The target is the PTS sugar transporter subunit IIA from a Burkholderiaceae bacterium.

Target sequence: MDQSLLGKQDVLLDLDCQDRQGMFEAVGRYCQEQRGIAADTVVKSLAARETLGSTGLGQGVAVPHARVSGLTEPVTLFVRPKTPIAFGAPDGNPVQSFFFLLAPLDANERHLQILADVAEQLSGSQFRTQLGVSTSKEEICHLFPTRGAGAGAGVRA

Starting nanobody, numbered sequentially along the chain, as is the target: QVQLQESGGGLVQAGGSLRLSCAASGSIFSRNTMGWYRQAPGKQRELLASISSGGSTDYADSVKDRFTISRDNAKNTVYLQINSLKPEDTAVYYCNSIRRLRGPILWEYWGQGTQVTVSS

Co-folded model of the target and the binder:
Amino acid sequence: MDQSLLGKQDVLLDLDCQDRQGMFEAVGRYCQEQRGIAADTVVKSLAARETLGSTGLGQGVAVPHARVSGLTEPVTLFVRPKTPIAFGAPDGNPVQSFFFLLAPLDANERHLQILADVAEQLSGSQFRTQLGVSTSKEEICHLFPTRGAGAGAGVRA
Amino acid sequence: QVQLQESGGGLVQAGGSLRLSCAASGSIFSRNTMGWYRQAPGKQRELLASISSGGSTDYADSVKDRFTISRDNAKNTVYLQINSLKPEDTAVYYCNSIRRLRGPILWEYWGQGTQVTVSS
Repeated sequence: MDQSLLGKQDVLLDLDCQDRQGMFEAVGRYCQEQRGIAADTVVKSLAARETLGSTGLGQGVAVPHARVSGLTEPVTLFVRPKTPIAFGAPDGNPVQSFFFLLAPLDANERHLQILADVAEQLSGSQFRTQLGVSTSKEEICHLFPTRGAGAGAGVRA
Repeated sequence: QVQLQESGGGLVQAGGSLRLSCAASGSIFSRNTMGWYRQAPGKQRELLASISSGGSTDYADSVKDRFTISRDNAKNTVYLQINSLKPEDTAVYYCNSIRRLRGPILWEYWGQGTQVTVSS
């Protein structure tokens, strides 16, 4: 695994939030700490994206995403709130597993393909079951495929 | 770099009309669905109207008798004609452009917004 979508720092478990706004605020703080982007900018970008329709997939999973001013590289982040939250998913169920993609303003459709591949995994009942019982950040990181595995990893240092 | 630029907002008396314009770069106009939204203070941003690259339109029920969306492909510009304005139409009006991959997965582009204020 030369390159992973998620490191352990990119997994937020048992997040104590009551609703979507609280979750987006926590993600914003994460981005500010890790990438220096104002937390409010992240929150506003995610909220604006959700006005175009929920990014909930049903079955307790969602793929929130947005282009965010000031980012130079994408951020991928897995979030599990302590209690499932209402997210406007098409099946009406609350969501407990969130895979975020935050991208630079010049992001293109190739960046969305990463998220589309994750969404396909999340549509599988066996994958969702395995994800739902995972309690370790390391275990969760290993459940998600490396970006561009076999197709050329990102820039190596 | 400016990707979407709204104009045409302002102060208008109830019953009046405005025409909002949104100029876009060609790369985010020609194949994209263009839309108009509004957001009043303390409220969620709401969809008013959208128009596909092929010209198909969709309107929120609350405005469909008063608002008309159109696009001019030669100018990469989308318009919103807003008639019979009411004080409750007071909001910031946003233009957007959507490139959808599939399902809920899309890139969105937003303008900075233009203020519409309707006096009673």

All structures and binding outcomes here are computed predictions, and none has been measured in the laboratory.

## Step 1: I98→P

The substitution I98→P, in the nanobody's CDR3, is predicted to be severely damaging. The original isoleucine rests against L52, on a target helix, whereas the proline variant cannot be placed on the target with confidence. Proline restricts the backbone and removes its amide hydrogen, so it may disturb the shape of CDR3 near its base. The starting design is kept.

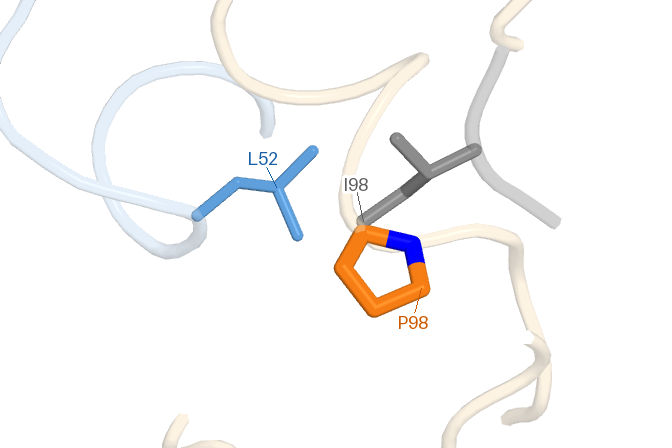
I98→P beside target L52, with the variant laid onto the earlier design's pose, the old side chain in gray, the new one in orange and target residues in blue. Dashes in these pictures mark polar contacts in a single prediction; the text follows the consensus of the predictions, so the two can differ.

## Step 2: L101→I

With L101→I, further along CDR3, computed binding goes up. The leucine lies against target L112 and Q113, while the isoleucine touches E109 and L112. Next door, the nanobody's R102 gains a salt bridge with target E120, packs against A116 and forms a hydrogen bond to the A116 backbone. The nanobody's W107 gives up contacts with target H65, A66 and L101.

Isoleucine is as hydrophobic as leucine but branches closer to the backbone. That difference may adjust the loop so that R102 can reach the target helix, which would put much of the benefit at a neighboring residue. This becomes the best design so far.

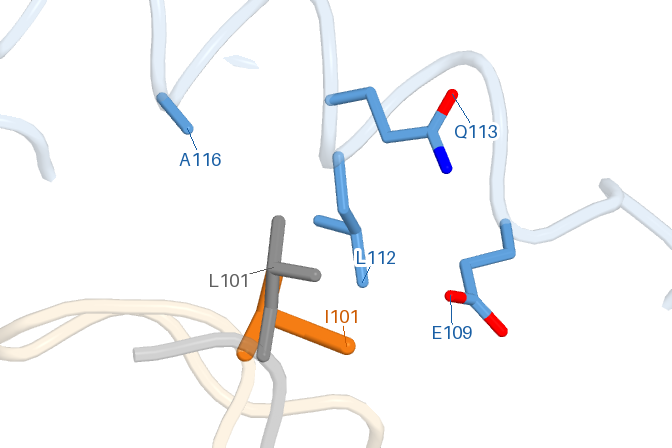
L101→I with target E109, L112, Q113 and A116.

## Step 3: P104→E

P104→E in CDR3 gives a much poorer predicted binder. Like the proline, the glutamate contacts T55 and L57 in a target loop and makes a backbone hydrogen bond to R49. Elsewhere, two hydrogen bonds disappear, one from the nanobody's R102 to the target A116 backbone and one from its Y109 to target R67.

The unchanged local contacts do not explain so large a drop. Possibly the proline ring holds CDR3 in a useful shape, and a charged group may also sit poorly beside L57. The proline is retained.

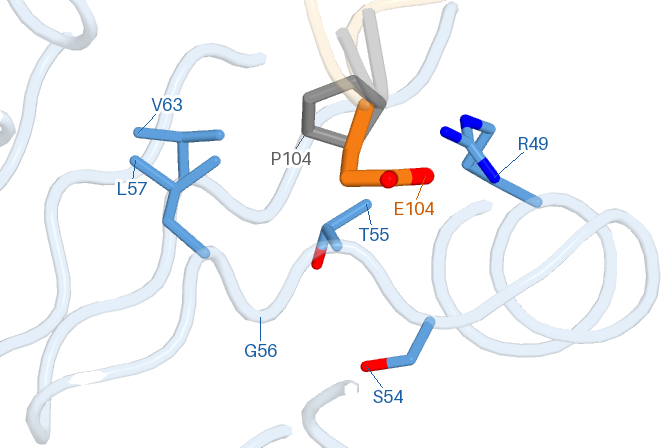
P104→E with target R49, T55, L57 and nearby residues.

## Step 4: P104→V

At the same position, P104→V also sends computed binding sharply down. The model finds no reliable arrangement of the complex, so the proline's contacts with target R49, T55 and L57 have nothing to be compared with. Valine is nonpolar and close to proline in size, so charge cannot account for both results at this site. What valine and glutamate both lack is the ring, which suggests that backbone shape matters here. P104 stays.

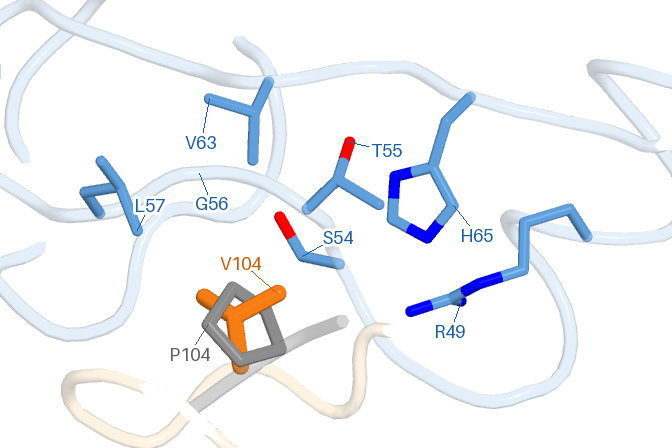
P104→V with target R49, T55, L57, H65 and nearby residues.

## Step 5: R99→I

R99→I, also in CDR3, is predicted to be damaging. The arginine forms a salt bridge with E109 on a target helix, whereas the isoleucine only grazes E109 and L112. The nanobody's P104 and W107 gain contacts along the target strand at H65 and A66, but its Y37 and L106 lose target L52, and its I105 loses H65.

A short hydrocarbon side chain cannot pair with a carboxylate, and the missing salt bridge is a likely cause of the decline. R99 is kept.

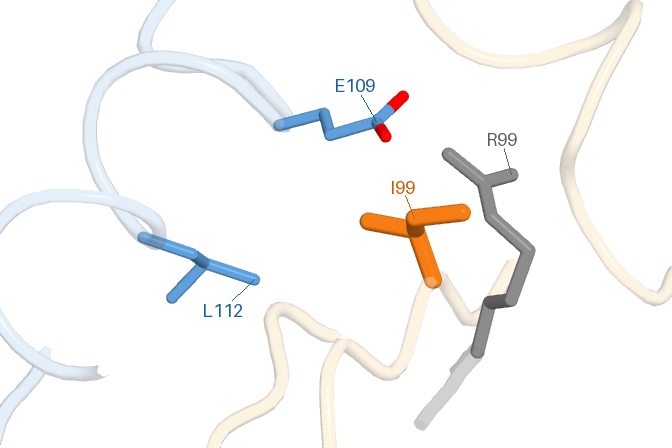
R99→I with target E109 and L112.

## Step 6: R102→G

The CDR3 substitution R102→G makes a far poorer predicted binder. Glycine has no lasting contact with the target, so the salt bridge to E120 is gone, along with the packing and hydrogen bond at A116. The nanobody's R31 picks up a salt bridge with target E109, and its W107 trades E109 for H65 and A66. Its Y37 and I105 lose target L52 and H65, respectively.

The new contacts do not compensate. Arginine probably anchors this part of the loop to the helix, and glycine may also leave the loop too flexible. The substitution is dropped.

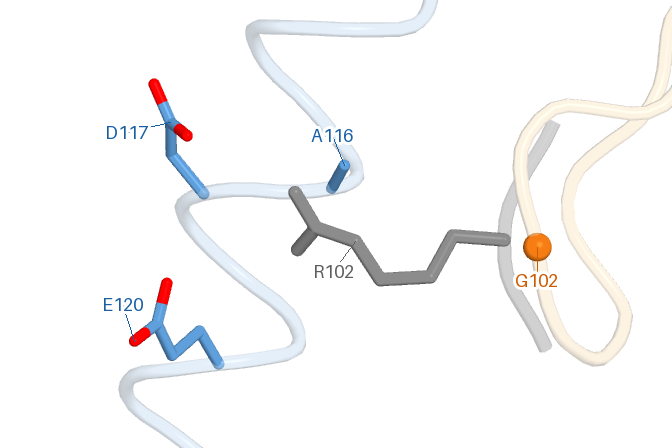
R102→G with target A116, D117 and E120.

## Step 7: R102→Y and E108→F

Together, the CDR3 substitutions R102→Y and E108→F are predicted to be strongly damaging. Beforehand, R102 engages target A116 and E120, while E108 lies against R49 and L52 and is hydrogen bonded to R67 through backbone atoms. With both charged residues replaced by aromatic ones, the predicted pose is too uncertain to interpret. Tyrosine cannot form the salt bridge with E120, but this step cannot separate the effects of the two changes. Neither is carried forward.

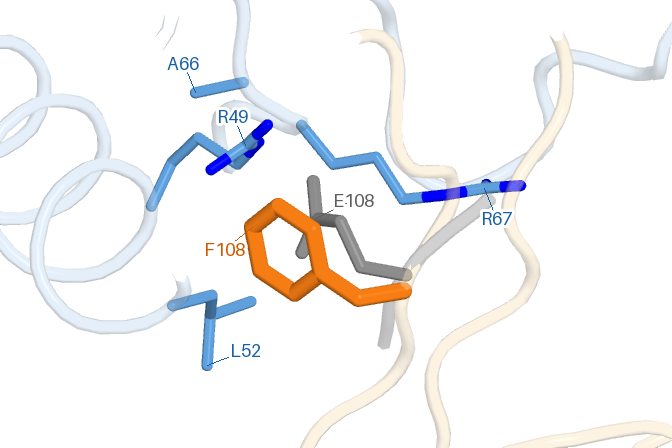
E108→F with target R49, L52, A66 and R67.

## Step 8: I98→L

I98→L is predicted to be tolerated, with computed binding about level. In the best design so far, this CDR3 isoleucine only brushes target L52, and leucine does the same. The nanobody's P104 loses its contact with target T55, and its Y109 loses the hydrogen bond to R67, at no evident cost. Set beside step 1, this suggests that position 98 accepts a similar aliphatic side chain as long as the backbone is not constrained by proline. With nothing gained, I98 stays.

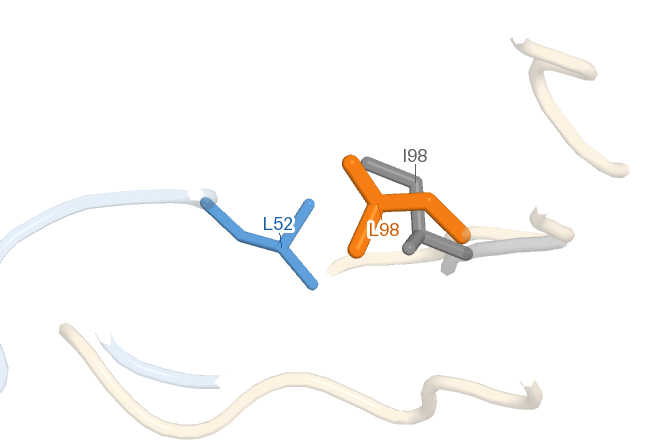
I98→L with target L52.

## Step 9: N96→D

Computed binding goes down with N96→D, at the start of CDR3. The asparagine makes only a faint contact with target L52, and the aspartate has no consistent contact at all. The nanobody's W107 gains target A107, but three of its other contacts lapse: Y37 with target L52, I101 with E109 and I105 with H65.

The two side chains are almost the same shape, so the new negative charge may be unsettling the base of the loop. The faint direct contact explains little. N96 is retained.

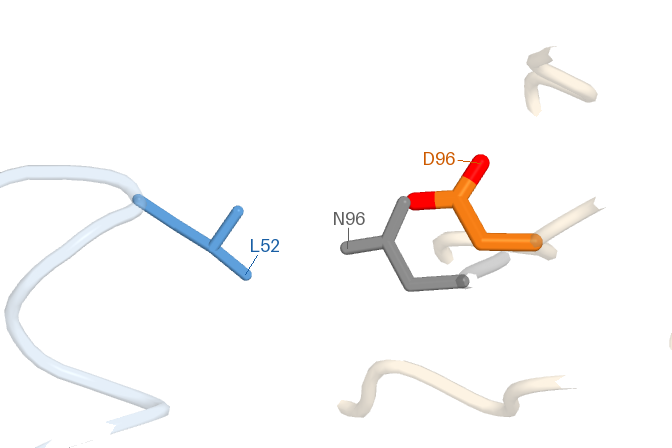
N96→D with target L52.

## Step 10: D58→N and E108→Y

Combining D58→N in CDR2 with E108→Y in CDR3 is predicted to be advantageous. Position 58 stays clear of the target with either residue. Y108 keeps the glutamate's contacts, lying against target R49 and L52 and preserving the backbone-mediated hydrogen bonds with R67. The nanobody's framework residue R45 now meets target T51 and its I98 settles against L52, while its I101 loses E109.

A tyrosine ring offers a broad surface to a leucine and to the flat end of an arginine, which may suit this site. The pair also removes two negative charges, however, and neither change is tested alone, so the credit belongs to them jointly. Both enter the best design so far.

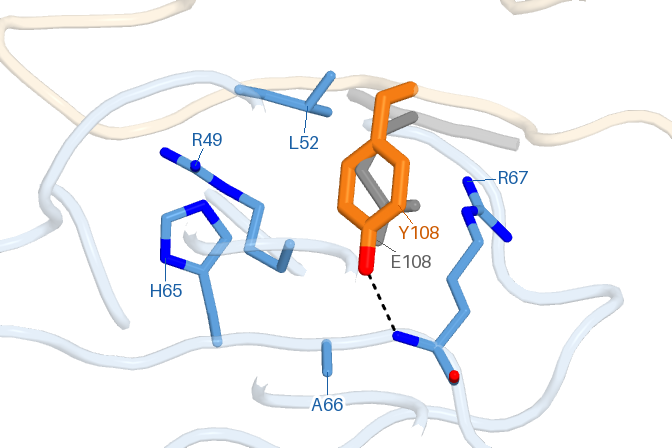
E108→Y with target R49, L52, H65, A66 and R67.

## Step 11: R102→Y

On its own, R102→Y yields a poorer predicted binder. The arginine's salt bridge with target E120 and hydrogen bond to the A116 backbone give way to tyrosine packing against A119, E120 and S123, and the nanobody shifts on the target. Its R99 and I101 gain contacts with target L112, and I101 also reaches L115. Meanwhile, its Y37 and I98 lose L52 and its R45 loses T51.

As with glycine, the polar anchor is missing. Aromatic packing seems an inadequate replacement, especially when it comes with lost contacts on another helix. R102 remains.

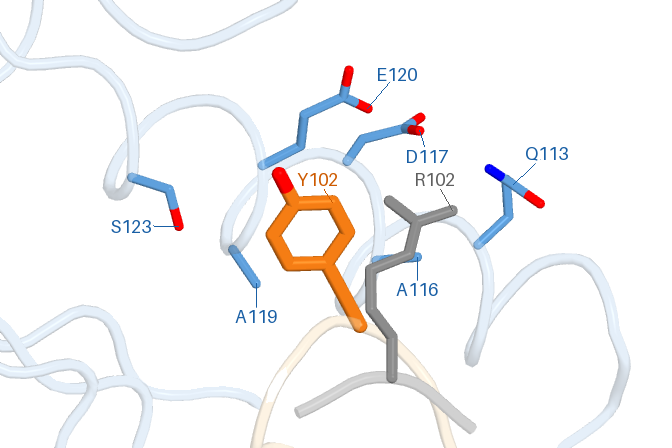
R102→Y with target A116, A119, E120, S123 and nearby residues.

## Step 12: I105→V and Y109→F

The CDR3 pair I105→V and Y109→F leaves computed binding essentially unchanged. Valine, one carbon smaller, touches the same target residues as isoleucine: H65, L112, L115 and A116. Phenylalanine still lies against target R67 but lacks the hydroxyl group, and the hydrogen bond is lost. The nanobody's I101 gains contacts with target E109, L112 and Q113.

Both changes preserve the nonpolar packing, which may be what matters most at these sites, although opposing effects could be cancelling out. The pair is not adopted.

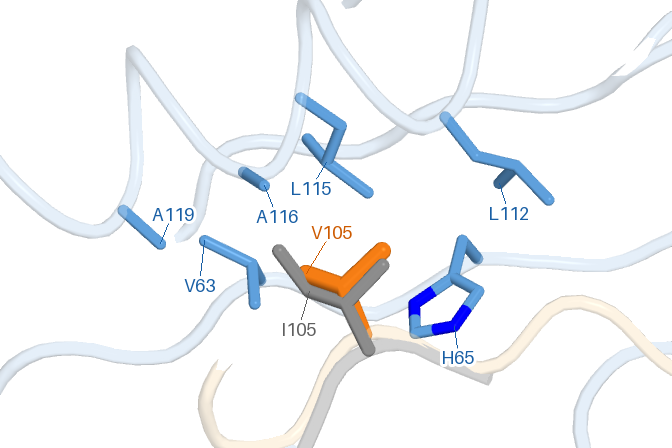
I105→V with target V63, H65, L112, L115, A116 and A119.

## Step 13: W107→K

W107→K in CDR3 is predicted to be highly damaging. The tryptophan lies against target E109 and L112, and with lysine in its place no dependable pose emerges. Although lysine could in principle pair with E109, its thin, flexible chain cannot cover L112 as a broad indole ring can. The site appears to favor aromatic bulk over a complementary charge, and W107 is kept.

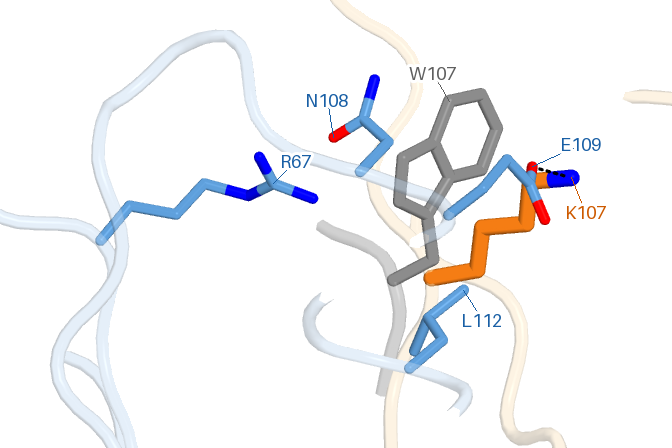
W107→K with target R67, N108, E109 and L112.

## Step 14: R102→I and Y108→E

With R102→I and Y108→E, both in CDR3, computed binding falls steeply. Isoleucine makes only slight contact with target A116 and loses both of the arginine's polar interactions. The restored glutamate contacts target R49, L52 and R67 just as the tyrosine does. The nanobody's I101 gains target L112, but its I105 loses L112 and its W107 loses E109.

The result fits the other replacements of R102, all of which remove its positive charge. The reversal at position 108 may contribute too, and the shares cannot be separated. Both substitutions are discarded.

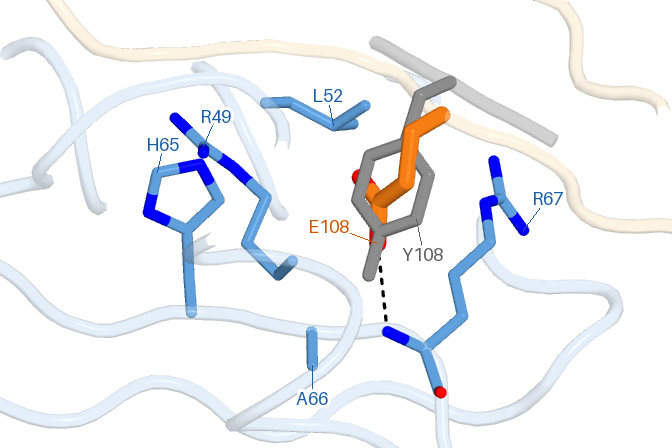
Y108→E with target R49, L52, H65, A66 and R67.

## Step 15: S52→T

S52→T in the nanobody's CDR2 is predicted to be tolerated, with no clear change in binding. Neither serine nor threonine maintains a contact with the target. An extra methyl group away from the interface would be expected to matter little, and the serine stays.

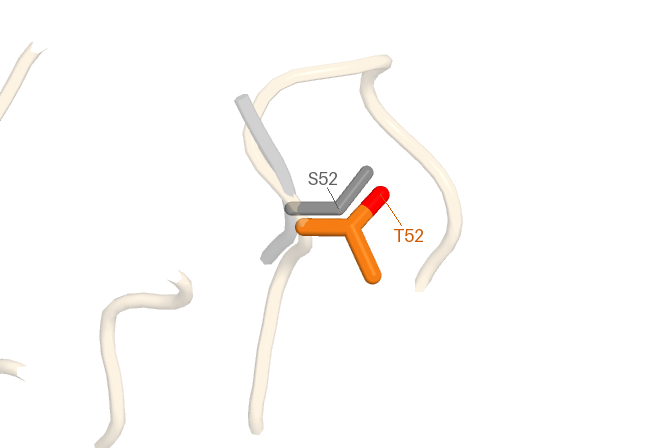
S52→T, with no target residue close enough to be drawn.

## What the predictions favor

The best design overall is the one from step 10, carrying D58→N, L101→I and E108→Y. It is a far better predicted binder than the starting nanobody, and its interface is modelled with confidence.

Final sequence: QVQLQESGGGLVQAGGSLRLSCAASGSIFSRNTMGWYRQAPGKQRELLASISSGGSTNYADSVKDRFTISRDNAKNTVYLQINSLKPEDTAVYYCNSIRRIRGPILWYYWGQGTQVTVSS

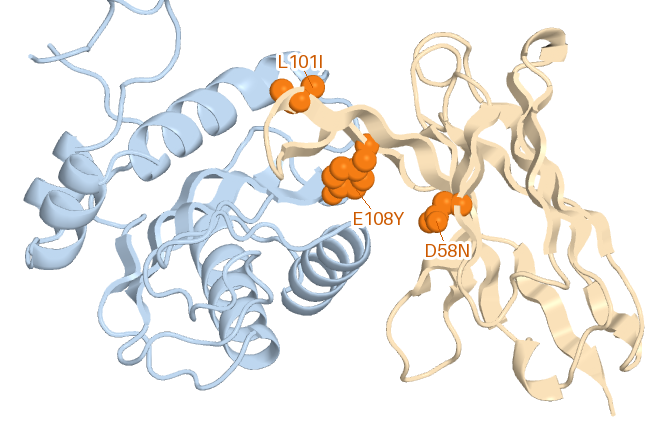
The whole final complex, with the target in pale blue, the nanobody in pale orange and the side chains that differ from the start as orange spheres.

CDR3 carries most of the interface. The predictions favor arginines at nanobody positions 99 and 102, paired with target E109 and E120. Between those acidic residues, the target offers a nonpolar patch of L112, L115 and A116, which suits an aliphatic side chain at nanobody position 105 and, over L112, a tryptophan at 107. Isoleucine is preferred to leucine at 101, perhaps for its effect on the loop, since it has no steady contact in the final complex.

Along the target strand, the nanobody's L106 and Y108 make backbone hydrogen bonds with H65 and R67, and an aromatic ring at 109 rests on R67. Proline is favored at 104, against target T55 and L57. Target L52 gathers nonpolar and aromatic side chains from the nanobody, namely I98, L106, Y108 and the framework's Y37 and W110, while framework R45 meets target T51. Tyrosine at 108 is favored in combination with N58.

The predictions argue against removing either CDR3 arginine, replacing P104, exchanging W107 for lysine, or introducing proline at 98 or aspartate at 96. Conservative changes at nanobody positions 52 and 98, or at 105 and 109 together, are tolerated but bring no computed gain.